The target was maleate isomerase, with this sequence: METEIPALLRAREAILSDRFTFHASRMRMKNVSKEELERMDDDSLRCAVELSDAAVEVQAYACLVAIMSRGMGYHKVSQQRLHDATVTNGLPTPIVSSAGALVDSLHTIGAKKVSIICPYMKPLTRMVVDYIESEGIEVQDFMALEIPNNLDVAAQDPNAPAELWKKLDVTGIDAIVASACVQMPSLPAIENIEKASGIPTISAAVATTYEILKTLNLEPVAPGGGFLLSGK

The starting nanobody, numbered sequentially along its chain, was: QVQLQESGGGLVQPGGSLRLSCAASGDTSRINFMGWYRQSPGKQRELVATISSEGSTDHVYSVKGRFTISRENAKNAWYLQMNSLKPEDTGVYYCHAVLKGGKDSWGQGTQVTVSS

Backbone model:
Amino acid sequence: METEIPALLRAREAILSDRFTFHASRMRMKNVSKEELERMDDDSLRCAVELSDAAVEVQAYACLVAIMSRGMGYHKVSQQRLHDATVTNGLPTPIVSSAGALVDSLHTIGAKKVSIICPYMKPLTRMVVDYIESEGIEVQDFMALEIPNNLDVAAQDPNAPAELWKKLDVTGIDAIVASACVQMPSLPAIENIEKASGIPTISAAVATTYEILKTLNLEPVAPGGGFLLSGK
Amino acid sequence: QVQLQESGGGLVQPGGSLRLSCAASGDTSRINFMGWYRQSPGKQRELVATISSEGSTDHVYSVKGRFTISRENAKNAWYLQMNSLKPEDTGVYYCHAVLKGGKDSWGQGTQVTVSS
Repeated sequence: METEIPALLRAREAILSDRFTFHASRMRMKNVSKEELERMDDDSLRCAVELSDAAVEVQAYACLVAIMSRGMGYHKVSQQRLHDATVTNGLPTPIVSSAGALVDSLHTIGAKKVSIICPYMKPLTRMVVDYIESEGIEVQDFMALEIPNNLDVAAQDPNAPAELWKKLDVTGIDAIVASACVQMPSLPAIENIEKASGIPTISAAVATTYEILKTLNLEPVAPGGGFLLSGK
Repeated sequence: QVQLQESGGGLVQPGGSLRLSCAASGDTSRINFMGWYRQSPGKQRELVATISSEGSTDHVYSVKGRFTISRENAKNAWYLQMNSLKPEDTGVYYCHAVLKGGKDSWGQGTQVTVSS
């Protein structure tokens, strides 16, 4: 989150006049486990209050699986919980979540069937698949990279998805999700996958950037963001 | 703090009905909205329905038309009316409260079993 979303918005500054400042508050996690994800989600309230103290215009909750681990549909509840915390703090702030953004972006591009790359172990990947399918989007195929450590997820080669997608079954799909985790880098691969496959390609980071821009009432355009952030 | 207690679970045949109740105690004036969740064996917990302090409801796709969340403010009580029950509705049902400021509280759960 702290690298790809700012990179997209900085790239946007090269073609449009809007300017962005970035503020982060971190939730603690050493390993990607269900217990740590639940603690991370509980800690998100502190982060939302702290960020609202900076009078930011929008907040993004960037851990998709922390939300999804709370159950199907939870992004609607999480977004309301965090917004309520900012209201109570006296500085109401709109909330975007990466889980909500991923699902909503797939609906925005009209995707009914997708194939997905996740960095997670198989049980957590199944959770992500089930969450997406609960929103009416069929998952044709998925890849679990089985990376248990959060720092190792962030250290993955950002170009790797440009080769990995070739191992997915893409028959009859409407979109490729090149990374279902904001922390798994994929940004340099997005447009390369689209060029090679002819299929719209998004990531959790690209989807979250789209929803941030829409929430700010800005044109959802950013160089390097693929079809979703193309303005088309 | 808020404490939540579910009741009304049980064994029912397919096509039957149950009404779950959630009673809240403690600092109930701070409850901002309520929800019902369920968890089937071997599956992740899923949201079923929410109701806001203003009375606006939302139901997930799989239960729309069959389940209805409601509230009774005078009793600090929330309900889930479950009609046309199916075996896939089997699971533990949890009441969930979100307080002003975003903190949450969970009930301990009530078992619903739908089998012939």

Every judgement of binding here came from a prediction of the interface, so structures and outcomes alike were computed rather than measured.

The first trial changed Asp58 to Pro in the binder's CDR2, and the predicted effect was strongly positive. The starting nanobody could not be placed on the target with any confidence, whereas this variant docked with Pro58 against the target's helical Lys76. Proline may have helped by stiffening the backbone and offering a nonpolar ring to the lysine's aliphatic stem. This design became the baseline.

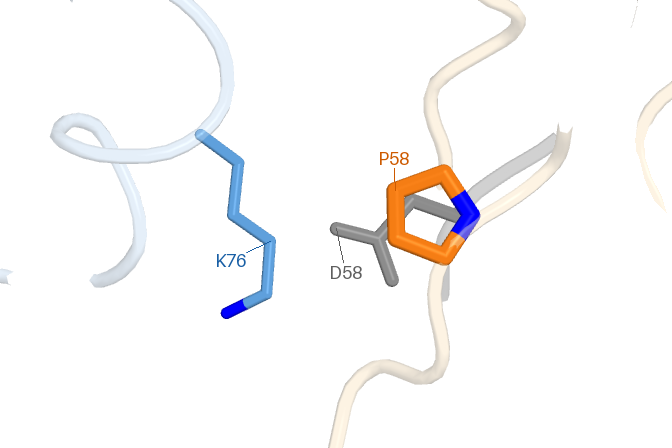
Asp58 to Pro beside target Lys76, with the old binder laid onto the new pose, the old side chain gray, the new one orange and the target blue. Throughout, dashed lines are the polar contacts of just the one model drawn; the discussion ignores those that don't recur across predictions.

Next came Asn32 to Arg in CDR1, with a large negative predicted effect. Asn32 had rested against the target's Asp84 and hydrogen-bonded to it. An arginine might have been expected to pair with that carboxylate, but the variant had no reliable docking, perhaps because the side chain was too long for the space.

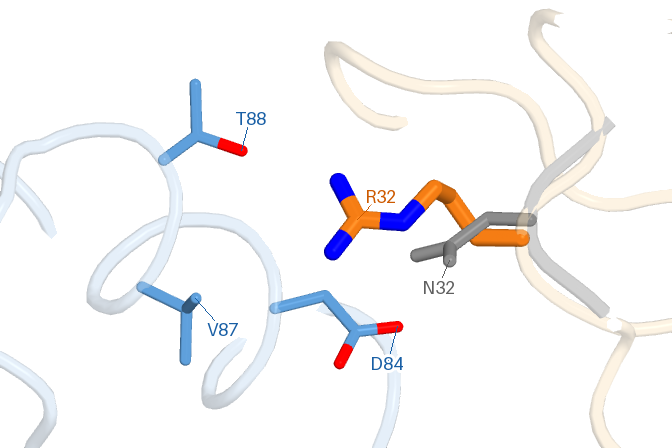
Asn32 to Arg, overlaid on the earlier pose, with target Asp84, Val87 and Thr88.

The third trial combined Glu54 to Trp in CDR2 with Gly101 to Phe in CDR3, and its predicted effect was strongly negative. Glu54 had made no consistent contact, and Gly101 had only grazed the target's Leu45. With both aromatics present, the complex was no longer well defined. Those sparse contacts did not explain the loss, and neither replacement could be blamed alone.

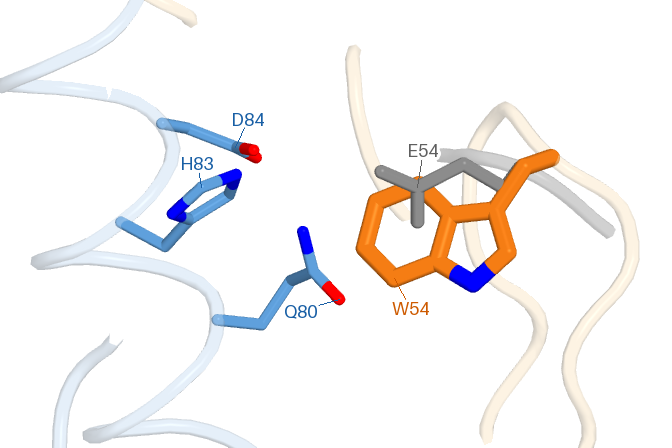
Glu54 to Trp, overlaid on the earlier pose, with target Gln80, His83 and Asp84.

Changing Gly102 to Thr in CDR3 was sharply negative in the prediction. The glycine backbone had hydrogen-bonded to the target's Arg81, and with threonine no convincing binding mode remained. A branched side chain probably suited the local shape of the loop poorly.

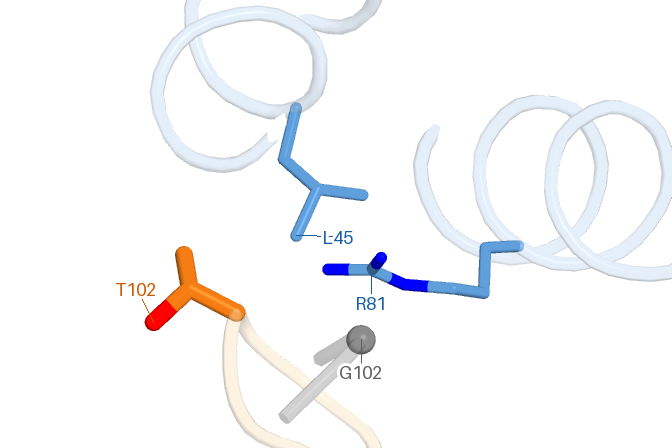
Gly102 to Thr with target Leu45 and Arg81.

For Asp104 to Ser, also in CDR3, the computed effect was large and negative. Asp104 had formed a salt bridge with the target's Arg70, and the variant's placement became uncertain. Serine, short and uncharged, presumably gave up that interaction without supplying another.

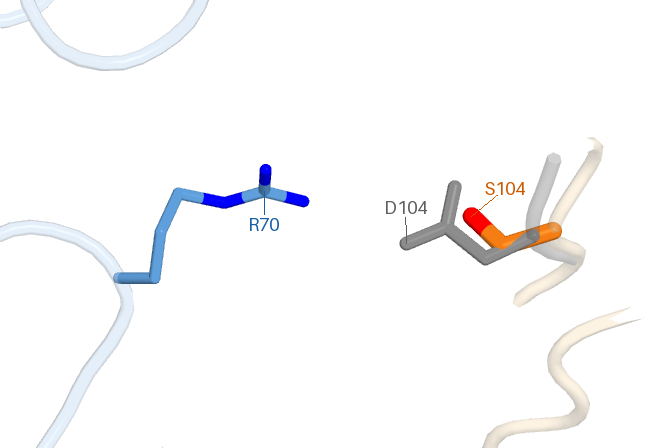
Asp104 to Ser, overlaid on the earlier pose, with target Arg70.

The sixth trial, Phe33 to Ile in CDR1, had a positive predicted effect. The phenylalanine had lain across the target's Val77, Gln80 and Arg81, and isoleucine kept the latter two. Meanwhile the binder's CDR2 gained contacts: Thr50 met target Val77, Ser52 met target Gln80, and Ser53 hydrogen-bonded to target Asp84. The smaller hydrophobic side chain seemed to let the neighbouring loop settle against the helix. Ile33 joined Pro58 in the baseline.

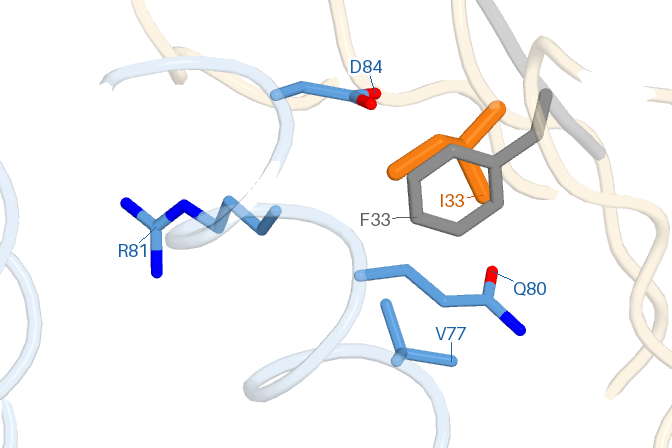
Phe33 to Ile with target Val77, Gln80, Arg81 and Asp84.

Val98 to Leu in CDR3 followed, and the prediction was strongly negative. Val98 had sat against the target's Arg81, but the leucine variant could not be docked with confidence. Although both residues are hydrophobic, leucine reaches farther and branches later, which may have crowded the arginine.

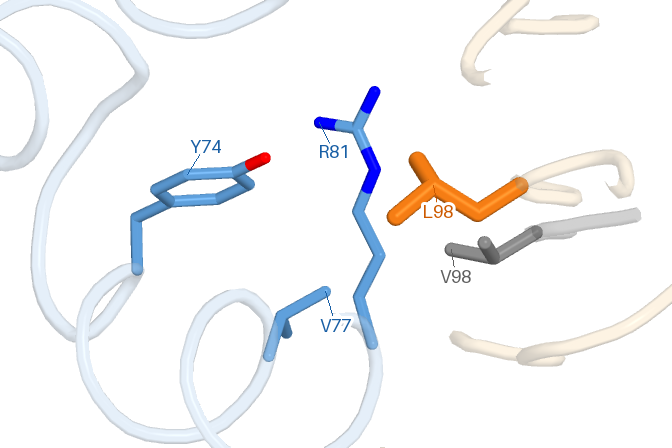
Val98 to Leu with target Tyr74, Val77 and Arg81.

The eighth trial paired Pro58 to Lys with Gly102 to Ala, for a large negative predicted effect. In the baseline, Pro58 touched target Lys76 and the Gly102 backbone bonded to target Arg81, while the variant had no dependable pose. Repulsion between the lysines and strain in CDR3 were both plausible, and this trial could not separate them.

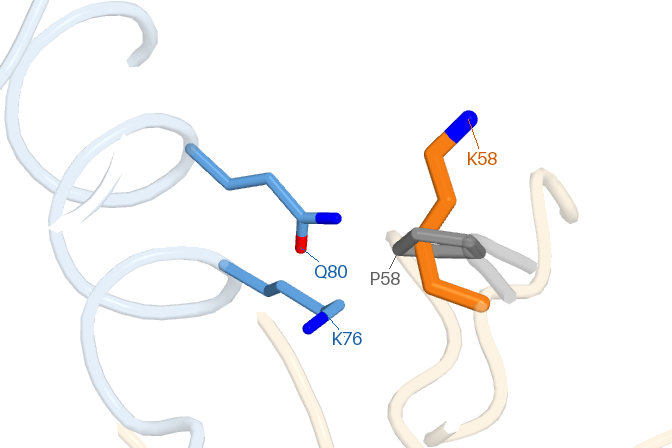
Pro58 to Lys, overlaid on the earlier pose, with target Lys76 and Gln80.

Pro58 to Ser, made alone, came out strongly negative in the calculation. The ring that had leaned on target Lys76 was gone, and so was any clear docking. Since neutral serine fared poorly too, proline's advantage over the original aspartate probably lay in its shape or rigidity, beyond the removal of a charge.

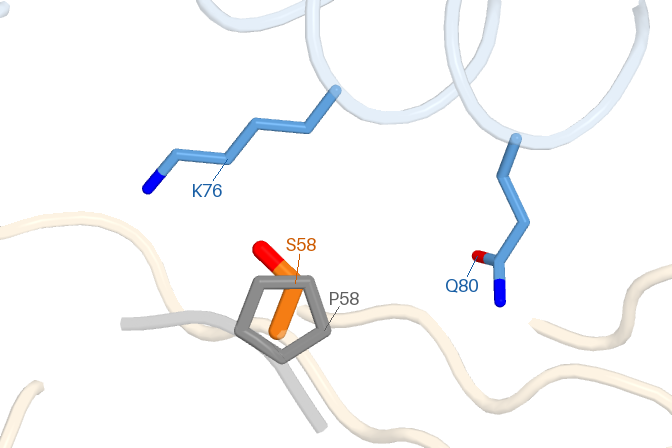
Pro58 to Ser with target Lys76 and Gln80.

With Gly101 to His, the predicted effect was essentially neutral. Glycine had brushed the target's Leu45, and histidine found no lasting partner. Target Arg81 lost its hydrogen bond to the binder's Gly102 but gained a salt bridge to the binder's Asp104, an exchange that may have roughly balanced. The baseline kept Gly101.

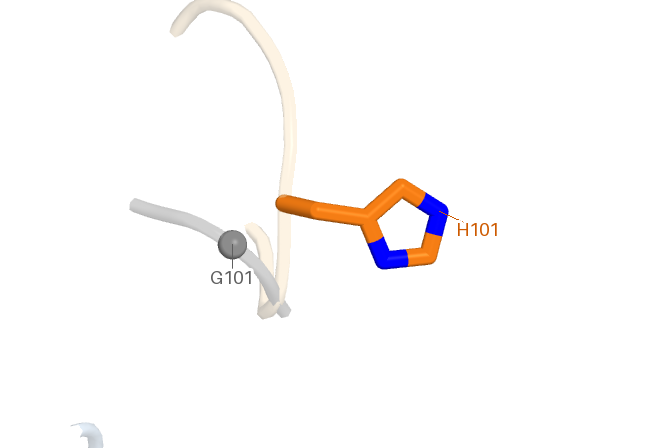
Gly101 to His, with no target residue near enough to be drawn.

The eleventh trial made two replacements, Asn32 to Ser and Asp104 to Leu, and the predicted effect was strongly positive. By this stage Asn32 only skimmed the target's Asp84, and serine did the same. At binder position 104, the salt bridge to target Arg70 gave way to packing against both Arg70 and Arg81. Arginine has a long stem and a flat face that a leucine can cover, something the earlier serine at 104 could hardly have done. The contacts thus pointed toward Leu104, although neither replacement was tested alone. Both entered the baseline.

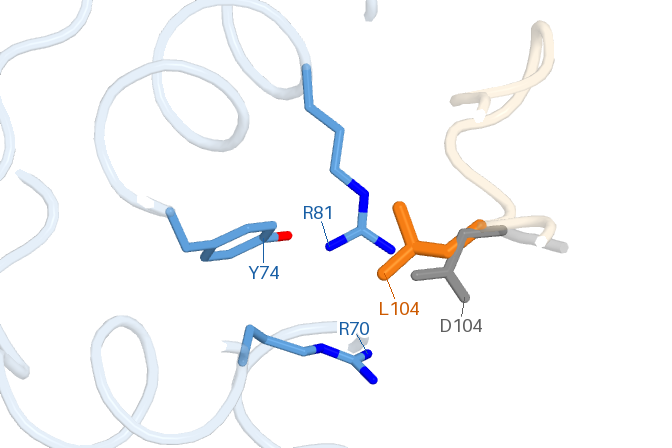
Asp104 to Leu with target Arg70, Tyr74 and Arg81.

Gly102 to Ala was then tried by itself, and its computed effect was heavily negative. The backbone hydrogen bond to target Arg81 survived, and the new methyl group even reached target Leu45. The contacts therefore did not account for the decline.

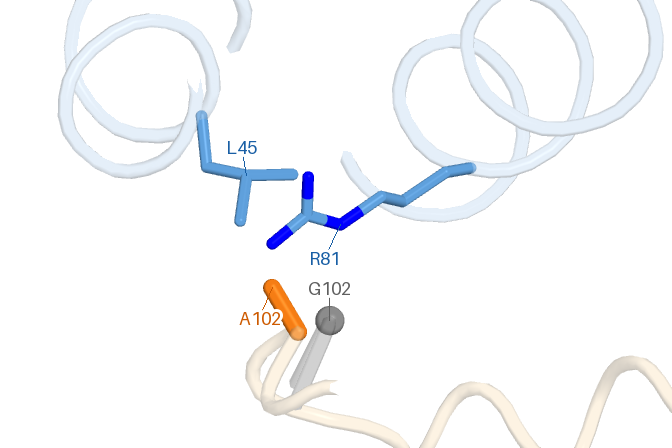
Gly102 to Ala with target Leu45 and Arg81.

At the same position, Gly102 to Leu gave a large negative predicted effect. Leucine likewise kept the bond to target Arg81 and added contact with target Leu45. With threonine, alanine and leucine all unfavourable, a reasonable inference was that the loop needed a backbone geometry that glycine adopts most easily.

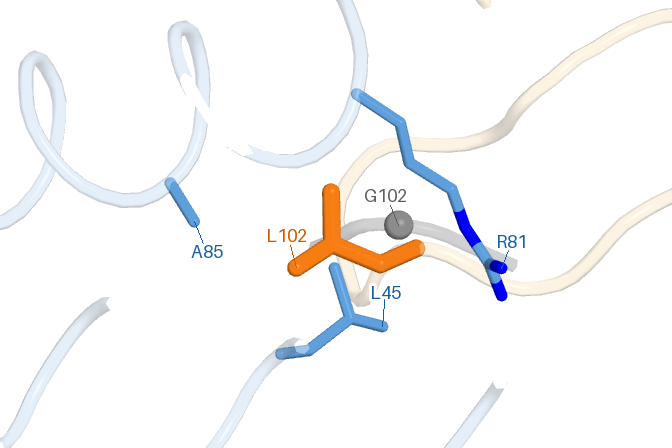
Gly102 to Leu with target Leu45, Arg81 and Ala85.

The fourteenth trial changed Ser32 to Arg, and the prediction was steeply negative. Serine had made only glancing contact with target Asp84, yet arginine left the nanobody without a trustworthy placement. This echoed the second trial in a different background and suggested that bulk here outweighed any benefit of complementary charge.

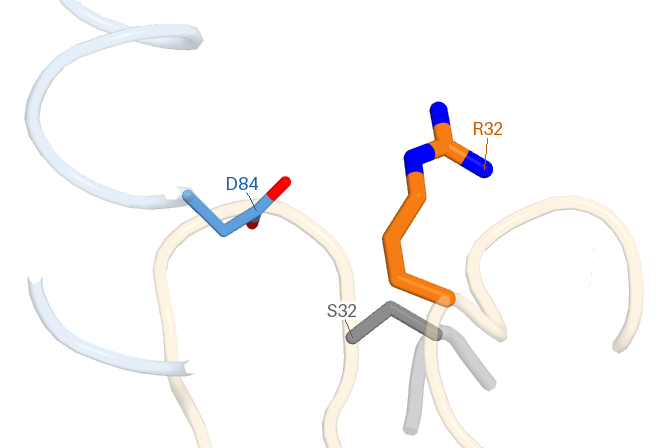
Ser32 to Arg with target Asp84.

Ser52 to Thr and Gly101 to Ser, made together, had a strongly negative predicted effect. Ser52 had rested on target Gln80 and Gly101 had just reached target Leu45, but neither new residue held a steady contact. The nanobody shifted, parting its Thr50 from target Val77 and its Pro58 from target Lys76. Either small addition could have upset the fit.

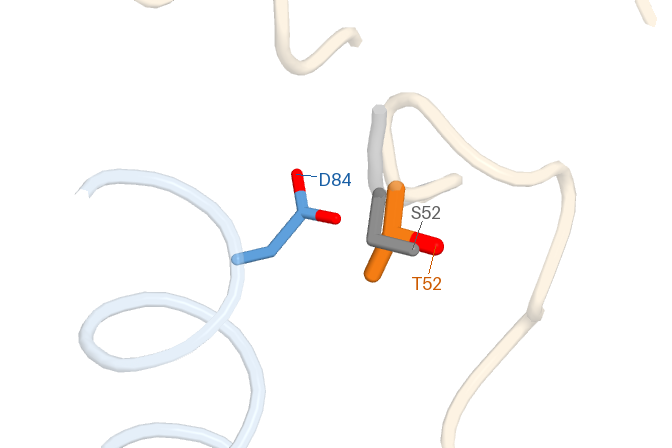
Ser52 to Thr with target Asp84, the old binder laid onto the new pose.

The sixteenth trial combined Pro58 to Asn with Leu104 to Trp, and the computed effect was large and negative. Pro58 had covered target Lys76, and Leu104 had lain against target Arg70 and Arg81, but the variant gave no credible complex. Losing proline had already been costly by itself, so the result said little about whether tryptophan could fit.

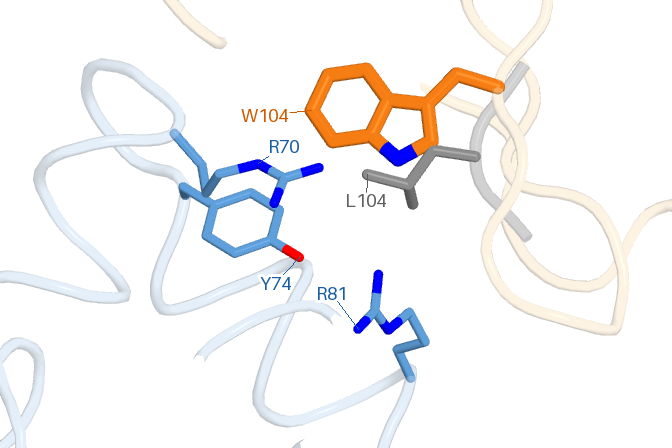
Leu104 to Trp with target Arg70, Tyr74 and Arg81.

The best design overall was the baseline from the eleventh trial, carrying Asn32 to Ser, Phe33 to Ile, Asp58 to Pro and Asp104 to Leu. Their combined predicted effect relative to the start was strongly positive, and the interface was modelled with confidence.

Its sequence was: QVQLQESGGGLVQPGGSLRLSCAASGDTSRISIMGWYRQSPGKQRELVATISSEGSTPHVYSVKGRFTISRENAKNAWYLQMNSLKPEDTGVYYCHAVLKGGKLSWGQGTQVTVSS

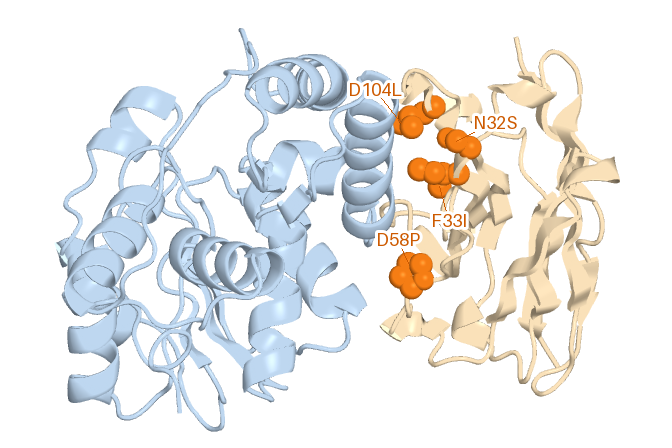
The whole final complex, with the target pale blue, the binder pale orange and the side chains that differ from the start as orange spheres.

The predictions favoured a binder that laid compact, mostly nonpolar side chains against the target's long polar ones: Pro58 on target Lys76, Ile33 on target Gln80 and Arg81, Val98 on target Arg81, and Leu104, introduced alongside Ser32, on target Arg70 and Arg81. The binder's small, polar Thr50, Ser52 and Ser53 lined the target helix at Val77, Gln80 and Asp84, while binder position 102 did best as glycine, bonding to target Arg81 through its backbone.

The framework also contributed, though it was never varied. The binder's Arg45 and Leu47 made backbone hydrogen bonds with the main chain of target Met72, and its Gln44, Glu46 and Leu47 packed along the target's Gly71 to Gly73 loop. Leu47 also reached target Lys76 and Val77, and binder Tyr61 met target Glu135.

In the binder, the predictions disfavoured arginine at 32, leucine at 98, giving up proline at 58 and every side chain tried at 102. They also went against the paired enlargements at 52 and 101 or at 54 and 101. On this surface, close fit and a suitable backbone appeared to count for more than added bulk or an opposite charge.